The target is a DUF1801 domain-containing protein from Shewanella.

Target sequence: MKAELSPEIAERIKEYPPAARDRLKFLLVRITATALALGKESVTQALKWGEPSFVVSGGTPVRFGWNPSFPDSVFLYVHCSSRIIDTLREVTPGLTTLHGNRAIELPINLPWPESDIDTFLTLALDYHQRKHLPLLGL

Starting nanobody, numbered sequentially along the chain: QVQLQESGGGLVQAGGSLRLSCAASGTISSINFTGWYRQAPGKEREFVATIIGNGLTRYADSVKGRFTISRDNAKNTVYLQMNSLKPEDTAVYYCAVIFLTDTYTRYWGQGTQVTVSS

Predicted complex (target, then binder):
Amino acid sequence: MKAELSPEIAERIKEYPPAARDRLKFLLVRITATALALGKESVTQALKWGEPSFVVSGGTPVRFGWNPSFPDSVFLYVHCSSRIIDTLREVTPGLTTLHGNRAIELPINLPWPESDIDTFLTLALDYHQRKHLPLLGL
Amino acid sequence: QVQLQESGGGLVQAGGSLRLSCAASGTISSINFTGWYRQAPGKEREFVATIIGNGLTRYADSVKGRFTISRDNAKNTVYLQMNSLKPEDTAVYYCAVIFLTDTYTRYWGQGTQVTVSS
């Protein structure tokens, strides 16, 4: 399993600033490592509404967004019905960059909270085995 | 580089227990991506258990309820508590750690033999 962007995603993100592209590559490494650690065989890469989307068997998709209205941030999205953002808000109260019930805002040029990102990715990539548990099994 | 040393394997009767340890050393910032795998003779290596992030775990269906993975970050050590052992659990058990840089690298231990007699 390789942590390389699909040609489709690589072409699409040429419109992103170089720093946002680097954040996506960083995220893909962590997604792929999380998938491998969970015993998954592959990560499906696609564009959803023009945005990079990553999913594994038994998971819910993680989407990545950059927007010129918020040039110093990138956003990670999950479906609002997943309860992932609400769960993170409850168990990681120091993580102050959660938006509504579907997004994490992350700075382009500052260190990310890596353990919290890995927890988020684990919840998303292992979602269907967790979706009926209190706090998604946290 | 990262070095992994498994210990705690051995011979045990069915229904018994063993506790495996995996001590990580070298240049390592975290053991947040640590797992156990096993390989029985003539079979492919298979996933057993993993611990990720802030302590989230996942188990193979064949070991759920019998095995528990845990982590001691101060010692850079991951444990696999194996209870209610069955002859089908007989295998070489491997620890694996995923180390992240600009890419990722999975490091494997040398393995420890677990033999469960009926």

All structures and binding outcomes here are predictions from modeled complexes, and none has been measured.

With L56I + R58K in place, predicted binding rises above that of the starting nanobody. Both swaps sit in the binder's CDR2. I56 keeps leucine's contacts with the target's T119, T122 and L138, and also reaches L123. K58 retains arginine's salt bridge to target D126 and its hydrogen bond to the L38 backbone, and it now packs against D126 too, although it remains near the like-charged target K40. Elsewhere, binder N54 loses a hydrogen bond to target T119, and binder Y104 loses contact with target A33. A snugger fit with the same charge pairing may explain the gain, but neither swap can be credited alone. This design becomes the parent sequence, on which further swaps are made.

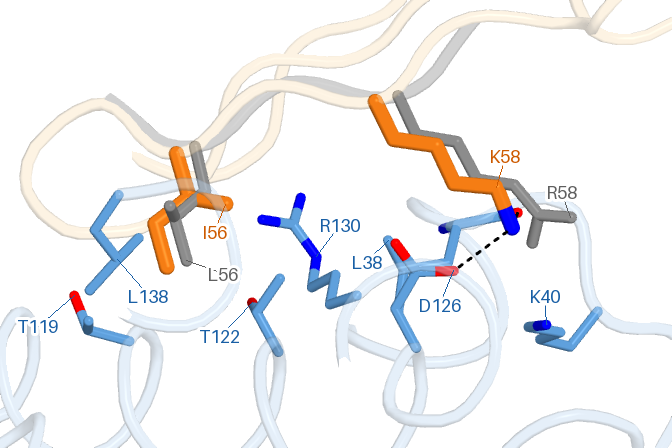
L56I + R58K near target L38, T122, D126 and L138, with old side chains in gray, new ones in orange and target residues in blue. Throughout, dashed lines are the polar contacts of just the one model drawn; a bond that most other predictions lack is treated as absent in the text.

The prediction for L100I places it level with the parent sequence. In CDR3, leucine rests against the target's R30, and isoleucine touches both R30 and A33. Binder Y104 also regains A33, but binder I98 loses it, I52 leaves target A37, and N54 drops a hydrogen bond to target D116. The contacts seem to be redistributed with no net benefit, and the parent sequence keeps L100.

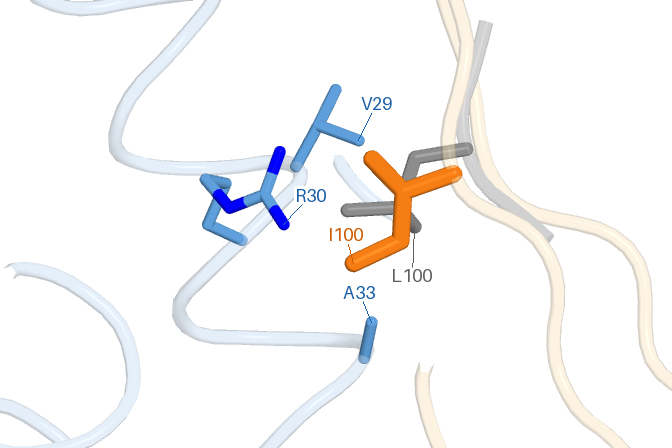
L100I beside target V29, R30 and A33.

The expectation is that F33W weakens binding. The binder's F33, in CDR1, lies against target A33, T34, A37 and D118, and tryptophan keeps all of these except T34. Nearby, binder I52 trades target A37 and L38 for T122, while N54 moves its hydrogen bond from target D116 to T119. The larger ring may fit less well against this helix and disturb the neighboring CDR2. F33 stays.

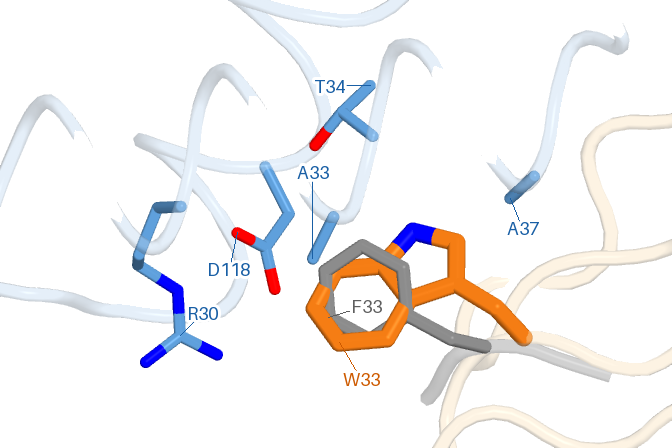
F33W with target A33, T34, A37 and D118.

Following I52H, the target is predicted to be bound better than by the parent sequence. This CDR2 isoleucine packs against target A37 and L38, whereas histidine lies against target D118 and forms a hydrogen bond with it. An imidazole can donate a hydrogen bond to a carboxylate, which an aliphatic side chain cannot, and that probably outweighs the lost nonpolar packing. Around it, binder N54 switches from target D116 to T119, and binder L100 and Y104 pick up target A33, while binder F33 lets go of target A33 and D118. H52 joins the parent sequence.

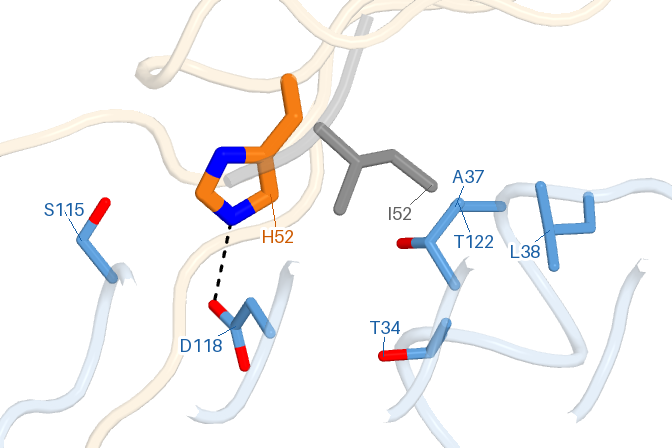
I52H among target A37, L38, S115 and D118.

The L100I variant, now built with H52 present, engages the target more strongly in the model than the parent sequence does. Leucine and isoleucine both touch target R30 and A33, so the local contacts do not explain the gain. The one addition is a hydrogen bond from the binder's framework D61 to target Q129, which could reflect a small shift in how the nanobody sits. The same swap was neutral before I52H, so its value appears to depend on the surrounding sequence. I100 is carried forward.

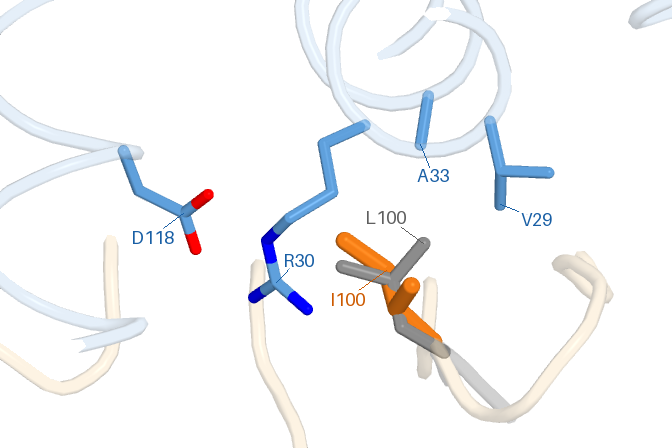
L100I with target V29, R30, A33 and D118.

Once F33W + I98G is introduced, the binder is expected to hold the target more loosely. W33 touches target T34 and A37 just as phenylalanine does. In CDR3, however, I98 covers target L36 and A37, and glycine has no side chain to take its place. Binder Y104 also loses target T32 and its hydrogen bond to the M1 backbone, and binder K58 loses a hydrogen bond to target Q129. Removing the isoleucine plausibly leaves a gap and loosens the loop, but F33W was already unfavorable alone, so the cost of glycine is not isolated. Neither swap is kept.

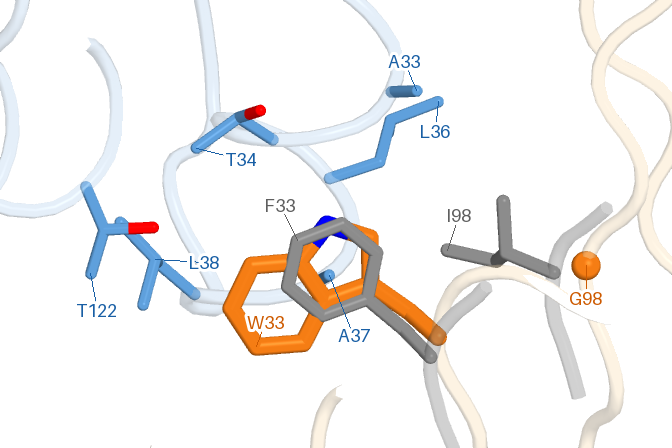
F33W + I98G near target T34, L36 and A37.

With H52L in place, predicted binding falls. Leucine still packs against target D118 and adds T122, and binder F33 regains target A33, but the hydrogen bond to D118 is gone. Isoleucine and leucine have now each fared worse than histidine here, which suggests that a polar partner for the aspartate matters more than extra packing. The parent sequence keeps H52.

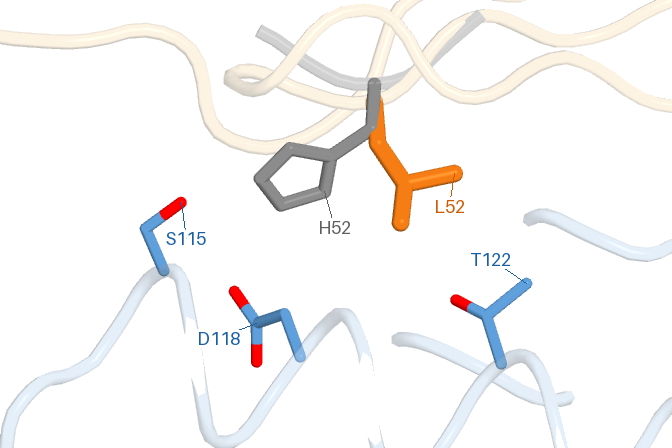
H52L beside target S115, D118 and T122.

Modeling places T101N + Y104R far below the parent sequence. In CDR3, T101 only grazes target V29, and asparagine makes no lasting contact. Y104 has much more to lose: it lies across target V29, T32, A33 and L36 and forms a hydrogen bond with the M1 backbone. Arginine holds none of these, and a new contact between binder I98 and target A33 does not compensate. The likeliest cause is the replacement of a ring by a flexible, charged side chain at a mostly nonpolar patch, though the swaps are not separated. Both are dropped.

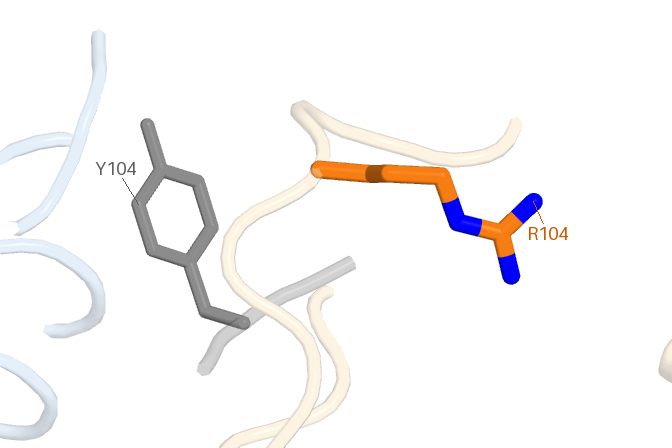
Y104R, with the old binder laid onto the new pose and no target residue close enough to be drawn.

The prediction is that F33L + I100D weakens binding greatly. In the parent sequence, F33 packs against target T34 and A37, and I100 against target R30 and A33. The variant cannot be placed reliably on the target, so there are no new contacts to interpret. Leucine removes a flat aromatic surface, and aspartate puts a charge where a nonpolar side chain sat, so either could be responsible. An acid near target R30 might look like a route to a salt bridge, but this design offers no support for one. The parent sequence is unchanged.

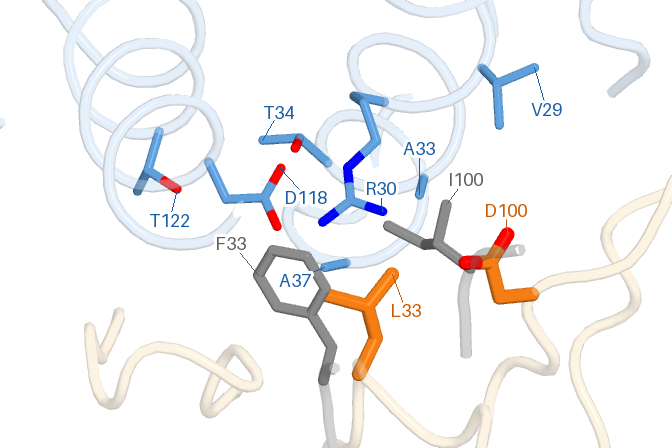
F33L + I100D with target R30, A33, T34 and A37.

Following F33V, the target is expected to be bound far worse than by the parent sequence. Valine still touches target A37 but no longer reaches T34. The losses spread to hydrogen bonds elsewhere: binder H52 to target D118, binder N54 to the target's S115 backbone, and framework Y37 to the target's L36 backbone. Only a contact from binder Y104 to target A3 is gained. With both smaller valine and larger tryptophan doing worse as single swaps, phenylalanine seems to have the size and shape that seat the surrounding residues. It stays.

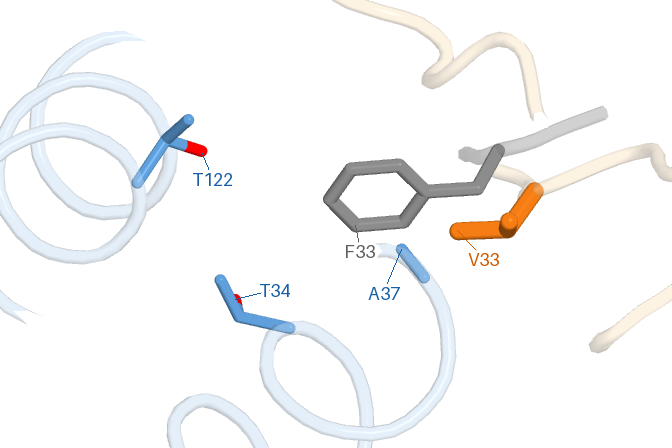
F33V beside target T34, A37 and T122.

The I98V + Y104M variant engages the target less strongly in the model than the parent sequence does. V98 keeps target A37 but exchanges L36 for A33. M104 keeps target T32 and A33 while losing V29, L36 and the hydrogen bond to M1, and binder D61 no longer bonds to target Q129. Both replacements are nonpolar, yet both give up target L36, which suggests that reach and shape count as well as hydrophobicity. Neither is carried forward.

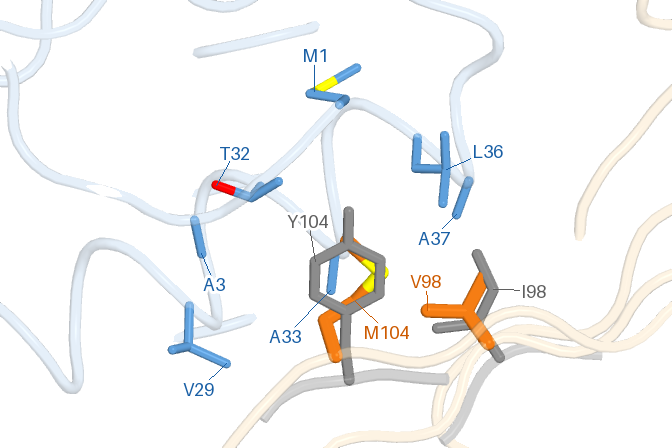
I98V + Y104M near target V29, T32, A33, L36 and A37.

Once Y104F is introduced, the binder is predicted to bind the target about as before. Without the hydroxyl, the hydrogen bond to the target's M1 backbone disappears, as does the contact with V29, but the ring still covers T32, A33 and L36. This single swap suggests that ring packing supplies most of what the position contributes and that the hydrogen bond is dispensable. With no gain, the parent sequence keeps Y104.

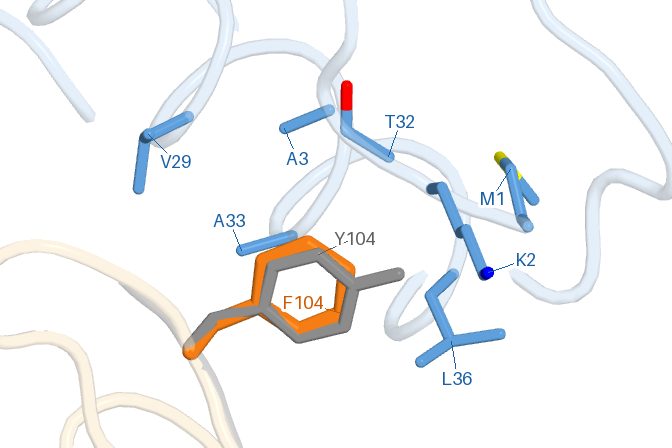
Y104F with target M1, V29, T32, A33 and L36.

With Y104Q + R106W in place, predicted binding falls sharply. Glutamine forms hydrogen bonds with target T32 and the backbones of M1 and A33, but of tyrosine's packing it retains only T32. W106, also in CDR3, rests on target L36 as arginine does. Elsewhere, binder K64 gains a hydrogen bond to target Q129, and N54 loses its bond to the target's S115 backbone. The added hydrogen bonds probably cannot replace the ring at 104, though tryptophan may share the blame. Both swaps are set aside.

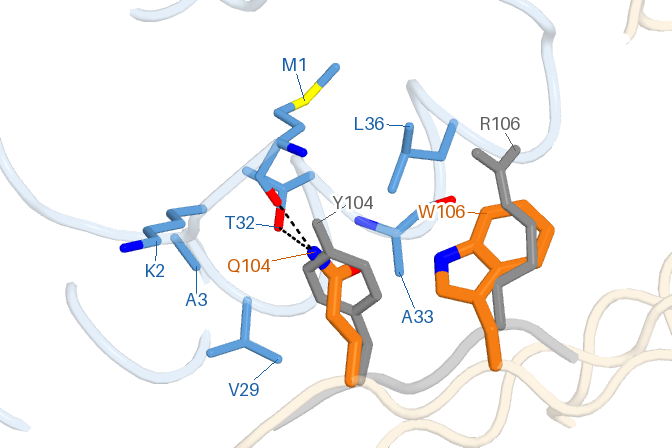
Y104Q + R106W near target M1, T32, A33 and L36.

The prediction for D102R is level with the parent sequence. Aspartate and arginine at this CDR3 position each only brush target V29. That a full charge reversal makes so little difference suggests a side chain facing mostly solvent. D102 stays.

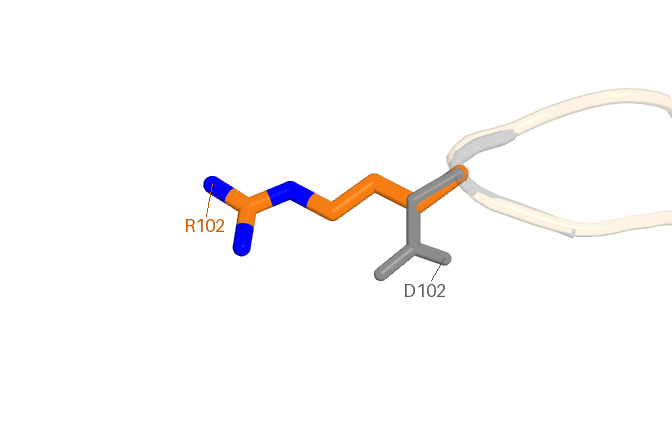
D102R, with no target residue close enough to be drawn.

The expectation is that I56V + D102G leaves binding about the same. Valine preserves isoleucine's packing against target T122 and L138, so the shorter branched side chain appears sufficient. Glycine, like aspartate, makes only marginal contact with target V29, consistent with a minor role for position 102. The parent sequence is retained.

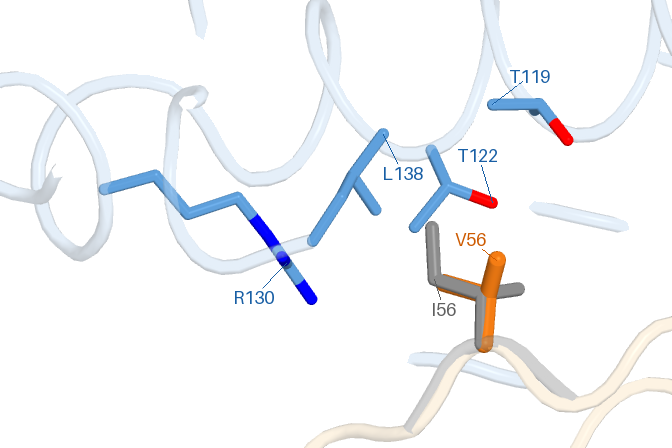
I56V beside target T119, T122, R130 and L138.

Following T101F, the target is predicted to be bound about as well as by the parent sequence. Threonine's faint contact with target V29 disappears, and the ring finds no stable partner. This tolerance hints that the large loss with T101N + Y104R came mainly from position 104. T101F is not kept.

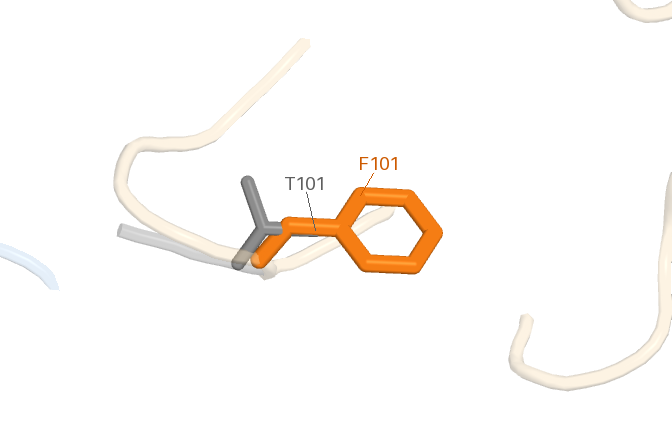
T101F, with no target residue close enough to be drawn.

The best design overall carries I52H + L56I + R58K + L100I. Its predicted binding is far better than that of the starting nanobody, and its interface is modeled with confidence.

Final sequence: QVQLQESGGGLVQAGGSLRLSCAASGTISSINFTGWYRQAPGKEREFVATIHGNGITKYADSVKGRFTISRDNAKNTVYLQMNSLKPEDTAVYYCAVIFITDTYTRYWGQGTQVTVSS

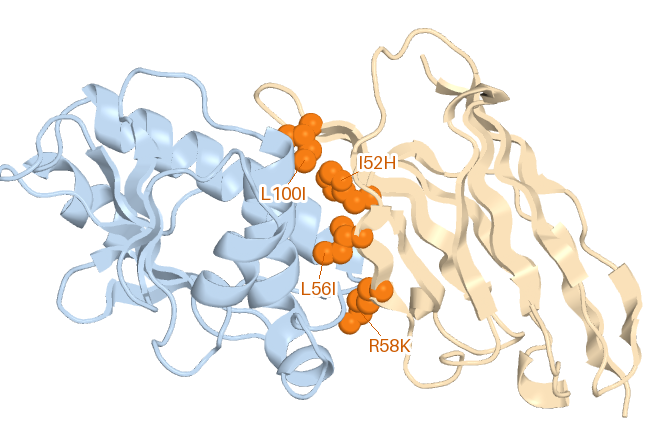
The whole final complex, with the target in pale blue, the binder in pale orange and the side chains that differ from the start as orange spheres.

The predictions favor a binder that covers the target helix from V29 to L38 with well-fitted nonpolar side chains. That means phenylalanine at binder position 33 against T34 and A37, and tyrosine or phenylalanine at 104 over T32, A33 and L36. Isoleucine is favored at 100 beside R30 and A33, at least with H52 present. It is also worth keeping at 98 against L36 and A37, although that position was only changed alongside other swaps.

On the target's helical stretch from S115 to R130, the predictions favor mainly polar partners. Histidine at binder position 52 pairs with D118, N54 bonds to S115 and T119, and a positive side chain at 58, lysine in the best design, pairs with D126. Position 56 is served by isoleucine or valine against target T122 and L138.

The changes to avoid, by these predictions, are resizing F33, putting an aliphatic side chain at 52 and giving up the ring at 104. Shrinking I98 and placing an acid at 100 are also suspect. Positions 101 and 102 appear tolerant, but none of the swaps tried there brings a predicted gain.